# Mutants of a minibinder against a VapC family toxin

The target is a type II toxin-antitoxin system VapC family toxin from Bacteroidota.

Target sequence: MGTRYLVDTNVIIDYLENKLPENAIAFLDSLEMQLSIISRIELLAWPKIGHQQLNELNGFISVSRVFNLAEDVVLKIIEIRKLYSIKLPDAIIAATALANNLISITRNTADFKRIQNLEVLNPWAIS

Starting binder: MEEIYRRLERYIRLFEAGKGTPAMYHFARFAVRLLKREGLLTPEEVERYEYVLRRFRREQERKRRQ

Folding the sequences together gives this model.
């Protein structure tokens, strides 16, 4: 049950900084933490990240499942980029969710909900 | 698993010294759950770690209300 979700980069940041509503934090606490390889890259490549922050992010990633770019994901990224006007990092997250039958946890519901068959959950709308 | 355990122990000591961060807390919650599921923590370690984390969470909740 807790393995059905893929958490996008910005939600991970908000979660780690306790910026989400209490019920969203409680919900994310209950999950197996799962993210795309692009989220790992974005988190660790933050241009002005401090050494301590980098250490903390590496620790958090070490207890998370990171989905790599398998061929089926790559093909799905290509399809999404041909059909929709969304940026490559978001296309990678969406494709990863679709290829692995995951629900995408994102605040960017406007772009993600247009993608056919993609289930989306906004952490700010959890009751 | 040995690196996760070592980091968890380091963070717990920081929490006990009043030097923990929210990011450390979120790591520690997942680390305890993972190590416990794998049978890699003693009952005494689980009790200590959960007490320390519960105390930190209450302090963070208090700060959010201010």
């Amino acid at each position: 049950m807790g393995t059905r979700y893929l958490v996008d980069t910005n939600v991970i940041i908000d979660y780690l900084e306790n910026k989400l509503p209490e019920n969203a934090i409680a919900f994310l606490d209950s999950l197996e933490m799962q993210l795309s390889i692009i989220s790992r890259i974005e988190l660790l490549a933050w241009p002005k990240i401090g050494h301590q922050q980098l250490n903390e992010l590496n620790g958090f990633i070490s207890v998370s499942r990171v989905f790599n770019l398998a061929e089926d994901v790559v093909l799905k990224i290509i399809e999404i980029r041909k059909l929709y006007s969304i940026k490559l990092p978001d296309a990678i997250i969406a494709a990863t969710a679709l290829a692995n039958n995951l629900i995408s946890i994102t605040r960017n519901t406007a772009d993600f909900k247009r993608i056919q068959n993609l289930e989306v959950l906004n952490p700010w709308a959890i009751s | 698993m040995e690196e996760i355990y070592r980091r968890l122990e380091r963070y717990i000591r920081l929490f006990e010294a009043g030097k923990g961060t929210p990011a450390m807390y979120h790591f520690a919650r997942f680390a305890v759950r993972l190590l416990k599921r794998e049978g890699l923590l003693t009952p005494e370690e689980v009790e200590r770690y959960e007490y320390v984390l519960r105390r930190f969470r209450r302090e963070q909740e208090r700060k959010r209300r201010q």

All structures and binding effects here are computed predictions, and experiments might show otherwise.

## A31->T and R33->E

Binder A31 grazes target V63, and R33, also in helix 2, hydrogen-bonds to the backbone of target D29 and L31. Versus the template, initially the starting binder, this mutant probably binds far more weakly. It docks differently, with T31 making no steady contact and E33 against target Q52. Glutamate cannot donate hydrogen bonds as arginine does, although either mutation could be responsible.

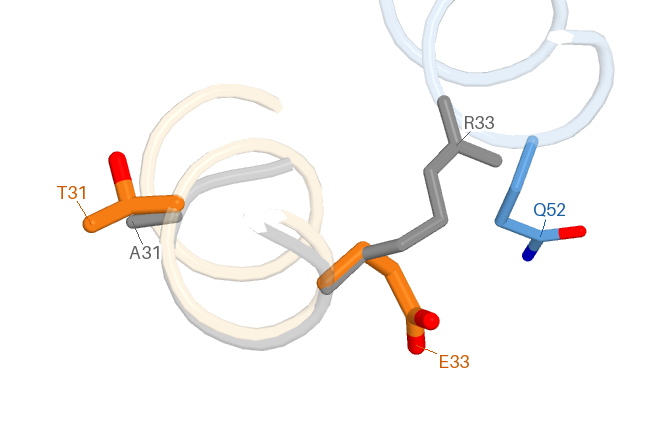
R33->E and A31->T near target Q52, with the old binder overlaid on the new pose; old side chains are gray, new ones orange and target residues blue. Here and below, any dashes link polar atoms that lie close in one sampled model; the text goes by what most predictions agree on, which may be fewer bonds.

## A23->T

Binder A23, early in helix 2, contacts target E56 and forms a backbone-to-backbone hydrogen bond with target L16. The mutation keeps predicted affinity near the template's baseline. The pose changes, however, with T23 meeting target D29 and bonding to the L31 backbone. A branched side chain may not fit the original arrangement.

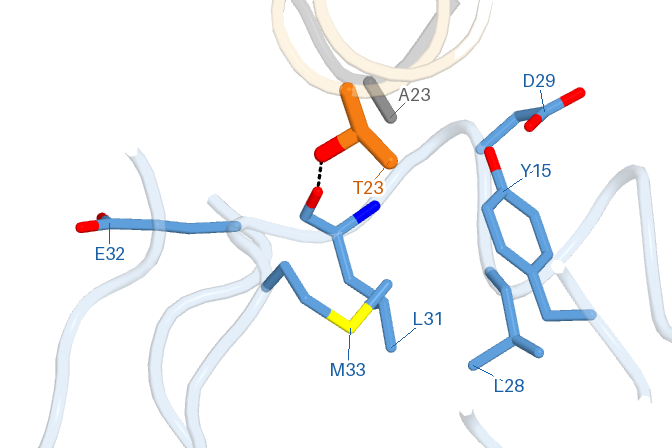
A23->T near target D29 and L31, with the old binder overlaid on the new pose.

## T21->R and R64->Y

Binder loop residue T21 hydrogen-bonds to target E56, and R64 in helix 3 bonds to the backbone of target N18 and L20. Predicted recognition is far poorer than in the template. R21 touches target Q52 and forms a salt bridge with E56, while Y64 has no stable partner. The pose shifts, breaking binder A23's bond to target L16 and binder R29's packing against target D29, which may outweigh the new charge pair.

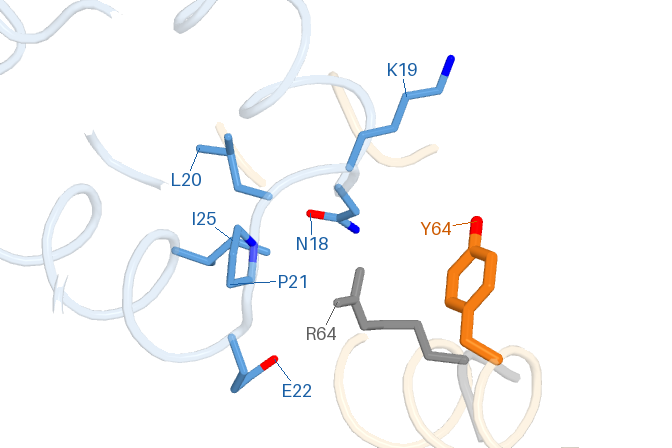
R64->Y beside target N18, L20 and E22.

## R64->K

This mutation replaces only the arginine that bonds to the backbone of target N18 and L20. The mutant probably binds about as well as the template. K64 merely brushes target N18, so those bonds appear dispensable, at least while the positive charge remains.

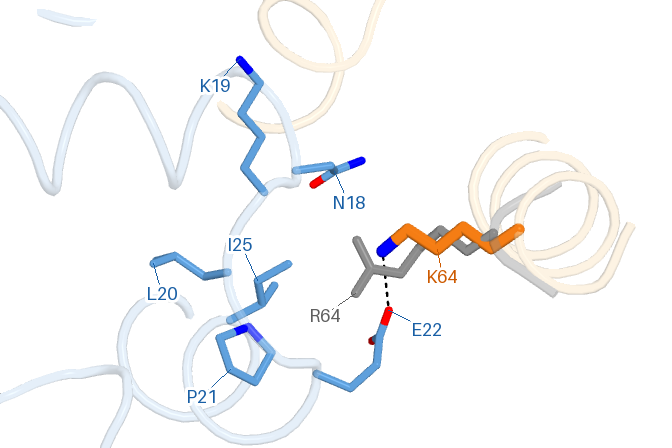
R64->K beside target N18 and L20.

## F27->Y

Binder F27 in helix 2 rests against target G59 and V63. Relative to the template, the mutation lowers predicted affinity. Y27 keeps the same partners, so the contacts do not explain the loss; its added hydroxyl may be poorly accommodated.

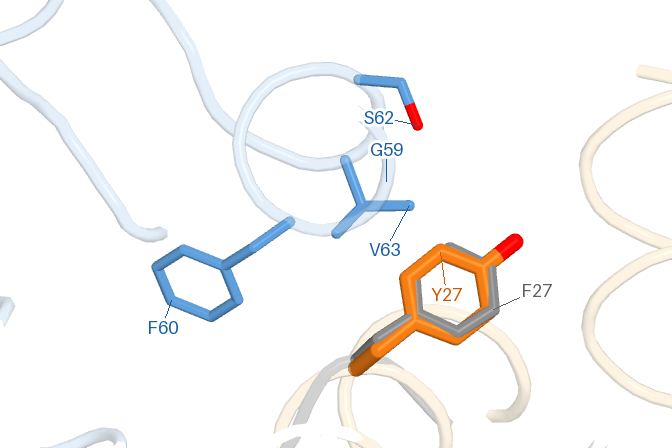
F27->Y against target G59 and V63.

## R37->I

Binder R37 in helix 2 forms a salt bridge with target E32. Modelled recognition is poorer than in the template. The shorter, uncharged I37 makes no lasting target contact, suggesting that the charge pair matters.

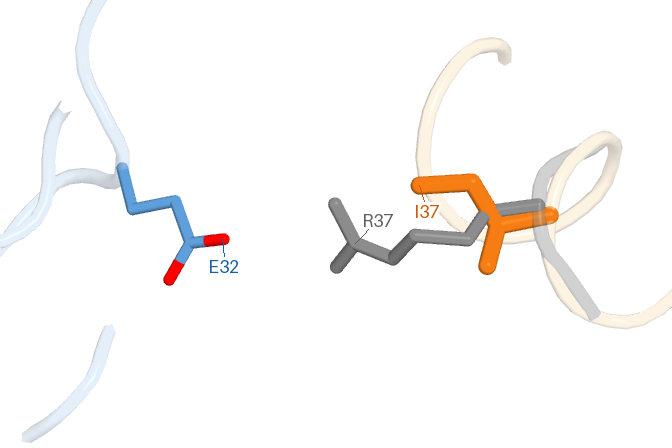
R37->I near target E32.

## F30->L

Binder F30 in helix 2 fills a hydrophobic patch of target Y15, M33, F60 and V63. The mutant is probably the template's equal as a binder. L30 retains only target F60 and V63, but binder F27 gains target F60 and binder R33 pairs with target E32, perhaps compensating.

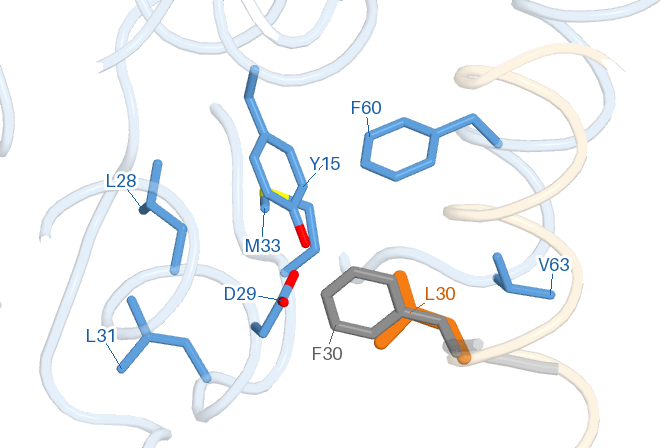
F30->L among target Y15, M33, F60 and V63.

## T21->V

The hydroxyl of binder T21 bonds to target E56. With the template as baseline, the mutation reduces predicted affinity. V21 hardly reaches E56, binder M24 also loses that partner, and binder R29 separates from target D29. Because valine resembles threonine in shape, the missing hydroxyl is the likely cause.

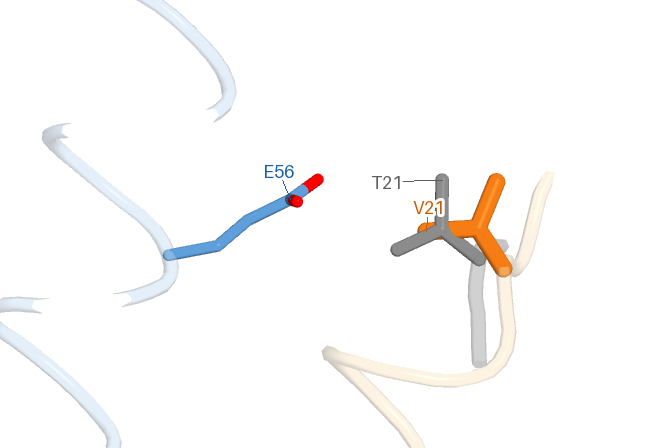
T21->V beside target E56.

## R7->S and H26->I

Binder R7 in helix 1 hydrogen-bonds to target N55 and contacts G59. Binder H26 in helix 2 bonds to target Y15 and N18 and lies against Y15 and L16. Predicted recognition roughly equals the template's. S7 loses contact, while I26 nestles among target Y15, L16 and F60. Binder F30 leaves target F60, but binder A23 gains packing against target L16 and binder R57 pairs with target E22. These gains may offset the lost hydrogen bonds.

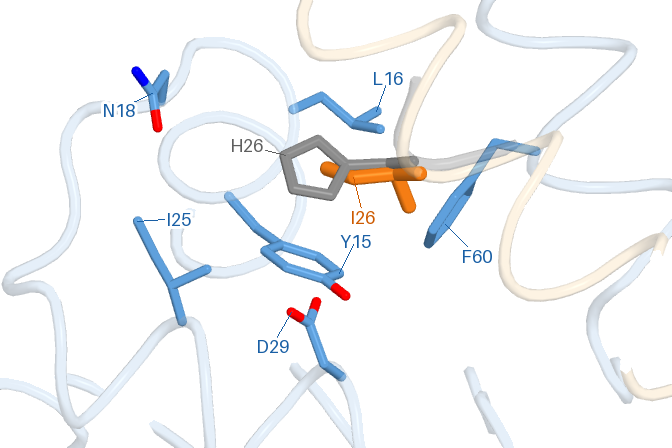
H26->I among target Y15, L16, N18 and F60.

## A31->K and R57->Y

Binder A31 lightly touches target V63, as R57 in helix 3 does target D29. The mutant is probably a far weaker binder than the template. In a different pose, K31 skims target L16 and E56, and Y57 holds no steady contact. Such slight original contacts explain little, though a long, charged residue at 31 may disturb docking.

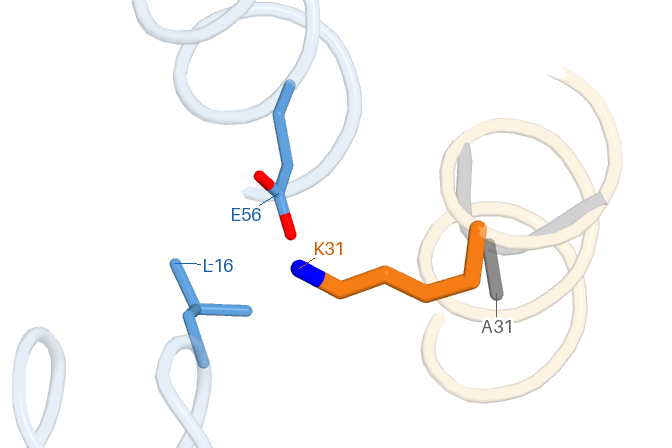
A31->K near target L16 and E56, with the old binder overlaid on the new pose.

## R29->F and F30->L

Binder R29 in helix 2 forms a salt bridge with target D29, while F30 covers target Y15, M33, F60 and V63. Together, the mutations lower predicted affinity from the template's baseline. F29 still touches target D29, and L30 keeps F60 and V63. Since F30->L alone is neutral, the likelier cause is an aromatic ring replacing a positive charge beside the aspartate.

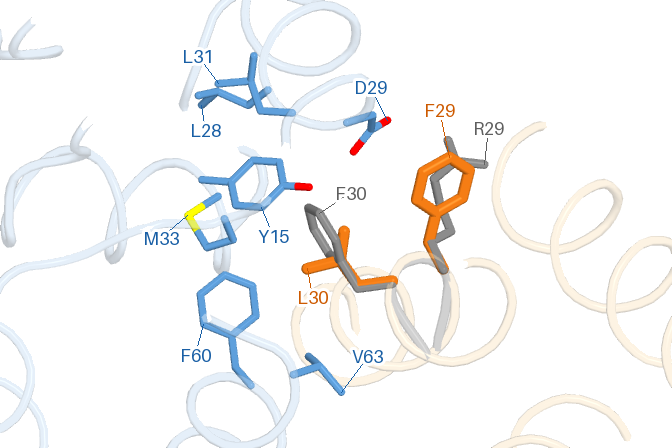
F30->L and R29->F near target D29, F60 and V63.

## P22->I and M24->R

At the start of helix 2, binder P22 grazes target L16 and N18, and M24 contacts target E56. Computed recognition is about equal to the template's. I22 sits more firmly against those same partners, R24 adds a salt bridge to target E56, and binder R64 gains a bond to target N18. Losing the hydrogen bonds from binder A23 to target L16 and binder H26 to target N18 may cancel the benefit.

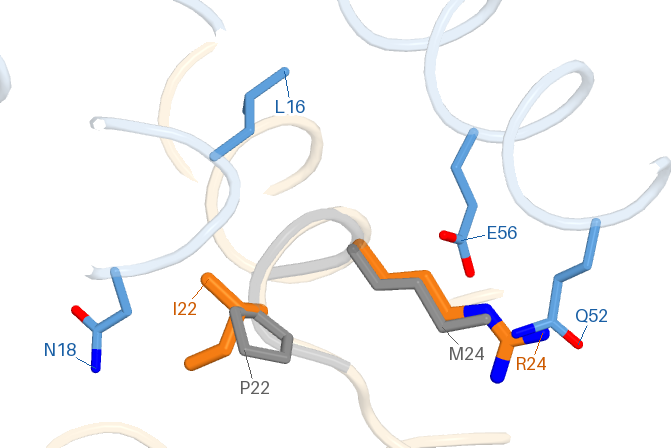
M24->R and P22->I beside target L16, N18 and E56.

## A23->Q

Binder A23 lies between target L16, to which its backbone bonds, and E56. Versus the template, the mutant probably binds far more weakly. The binder docks differently, with Q23 against target M33 and F60 and bonded to the M33 backbone. Both larger residues tried here change the pose, suggesting limited room, although only glutamine carries a predicted cost.

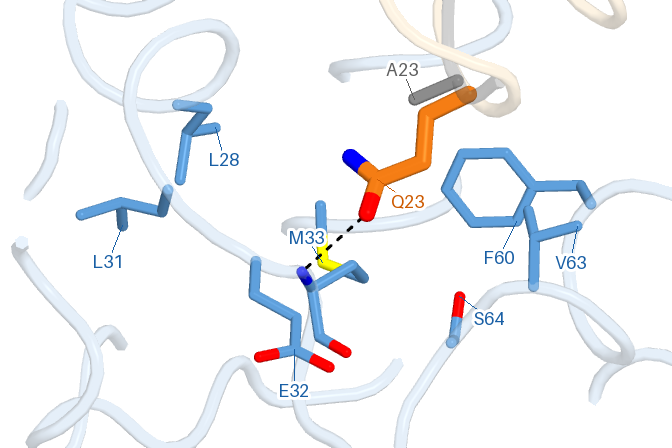
A23->Q near target M33 and F60, with the old binder overlaid on the new pose.

## F27->T

The ring of binder F27 covers target G59 and V63. The mutation raises predicted affinity above baseline, and this mutant becomes the template. T27 keeps both partners, adds target F60 and hydrogen-bonds to its backbone, while binder A23 settles against target L16. Unlike tyrosine, threonine carries its hydroxyl on a short side chain, which plausibly lets the helices fit together more closely.

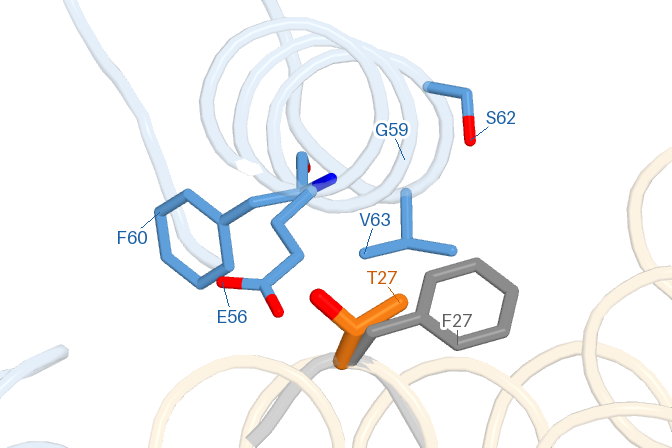
F27->T against target G59, F60 and V63.

## H26->A and R33->K

Binder H26 bonds to target Y15 and N18, and R33 to the backbone of target D29 and L31. Predicted recognition improves over the template, and both mutations are carried forward with T27. A26 tucks against target Y15 and F60, while K33 bonds to the backbone of target D29, S30 and L31. Binder Y25, R57 and E61 gain contacts with target D29, I25 and E22, respectively, although binder A23 leaves target E56 and binder R29 loses its salt bridge. A snugger fit may explain the gain, but neither mutation is tested alone.

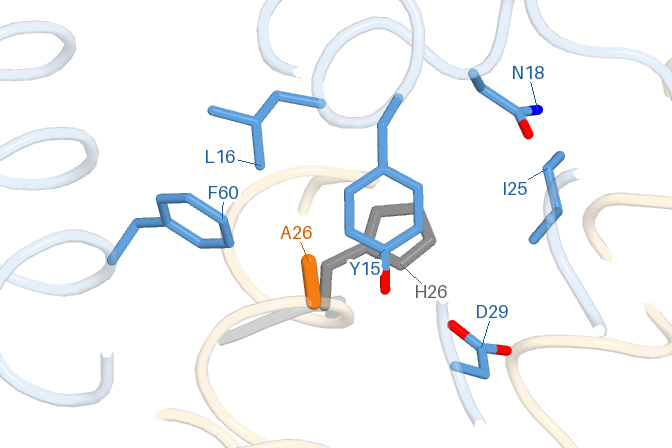
H26->A near target Y15, N18 and F60.

## F30->L with A26, T27 and K33

In the new template, binder F30 still contacts target Y15, M33, F60 and V63. The mutant probably binds about equally well. L30 keeps all but Y15. Binder R29 gains hydrogen bonds to target Y15 and the L28 and D29 backbone, while binder Y25 loses its bond to target D29 and binder K33 those to D29 and L31. Leucine again appears to supply enough hydrophobic surface.

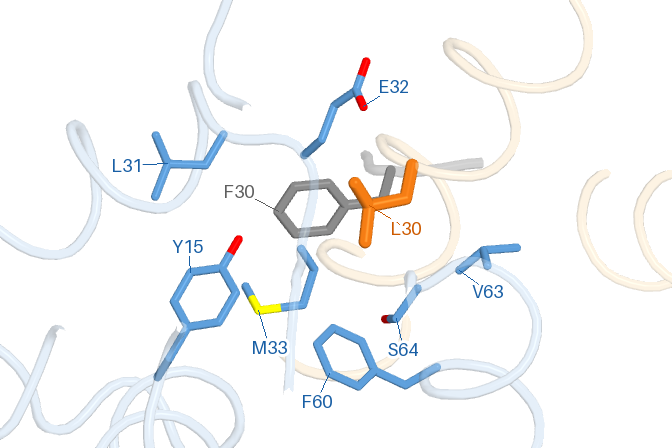
F30->L among target Y15, M33, F60 and V63.

## Y25->N

Binder Y25 in helix 2 lies against target D29 and hydrogen-bonds to it. The mutation leaves predicted affinity near the template's baseline. N25 has no steady partner, binder R7 loses its bonds to target N55, and binder A26 leaves target F60. Binder R29 may compensate by regaining its salt bridge with target D29 and bonding to target Y15.

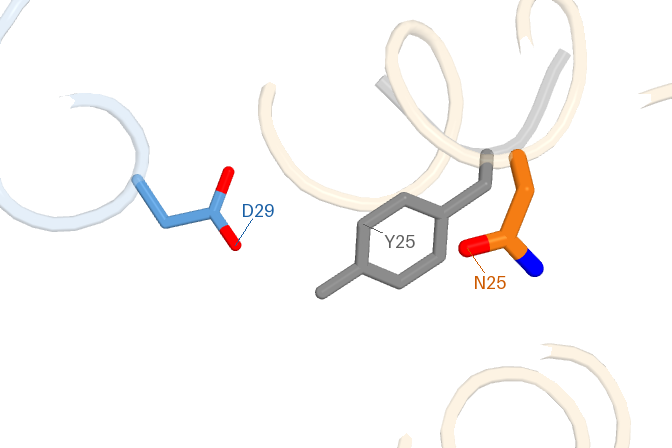
Y25->N near target D29.

## R57->P

Binder R57 in helix 3 now rests against target I25. Modelled recognition is far poorer than in the template. P57 makes no stable contact. Binder R29 regains its salt bridge, but binder Y25 loses its bond to target D29, and binder L34 and E61 lose their packing against target V63 and E22. Proline probably distorts the helix, spreading the effect beyond one side chain.

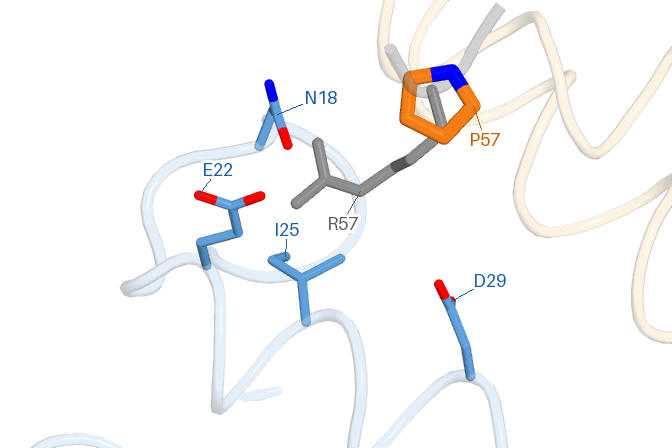
R57->P near target E22, I25 and D29.

## Final design and target preferences

The best design carries H26->A, F27->T and R33->K. It is predicted to bind far better than the starting binder, with a confidently modelled interface.

Final binder: MEEIYRRLERYIRLFEAGKGTPAMYATARFAVKLLKREGLLTPEEVERYEYVLRRFRREQERKRRQ

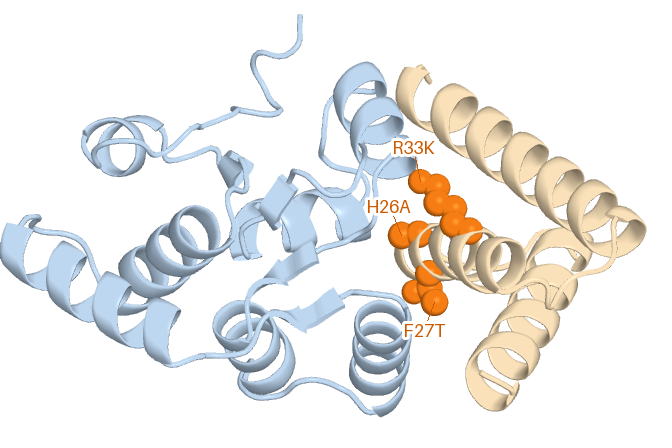
The final complex, with the target pale blue, the binder pale orange and the mutated side chains as orange spheres.

The predictions favor binder helix 2 lying close against target Y15, L16, M33, G59, F60 and V63. In the binder, this means alanine at 23, threonine rather than an aromatic ring at 27, and a hydrophobic phenylalanine or leucine at 30. Alanine at 26 and lysine at 33, which bonds to the target backbone, are favored as a pair.

Around this core, the target's acidic residues appear to want polar partners: binder T21 for target E56, binder R37 for target E32, and probably binder R29 near target D29. Binder positions 25 and 64 tolerate asparagine and lysine, respectively.

The predictions disfavor hydrophobic replacements at binder positions 21, 29 and 37, glutamine at 23, tyrosine at 27 and proline at 57. Larger residues at 31 and an acidic residue at 33 are also suspect, though they appear only in double mutants.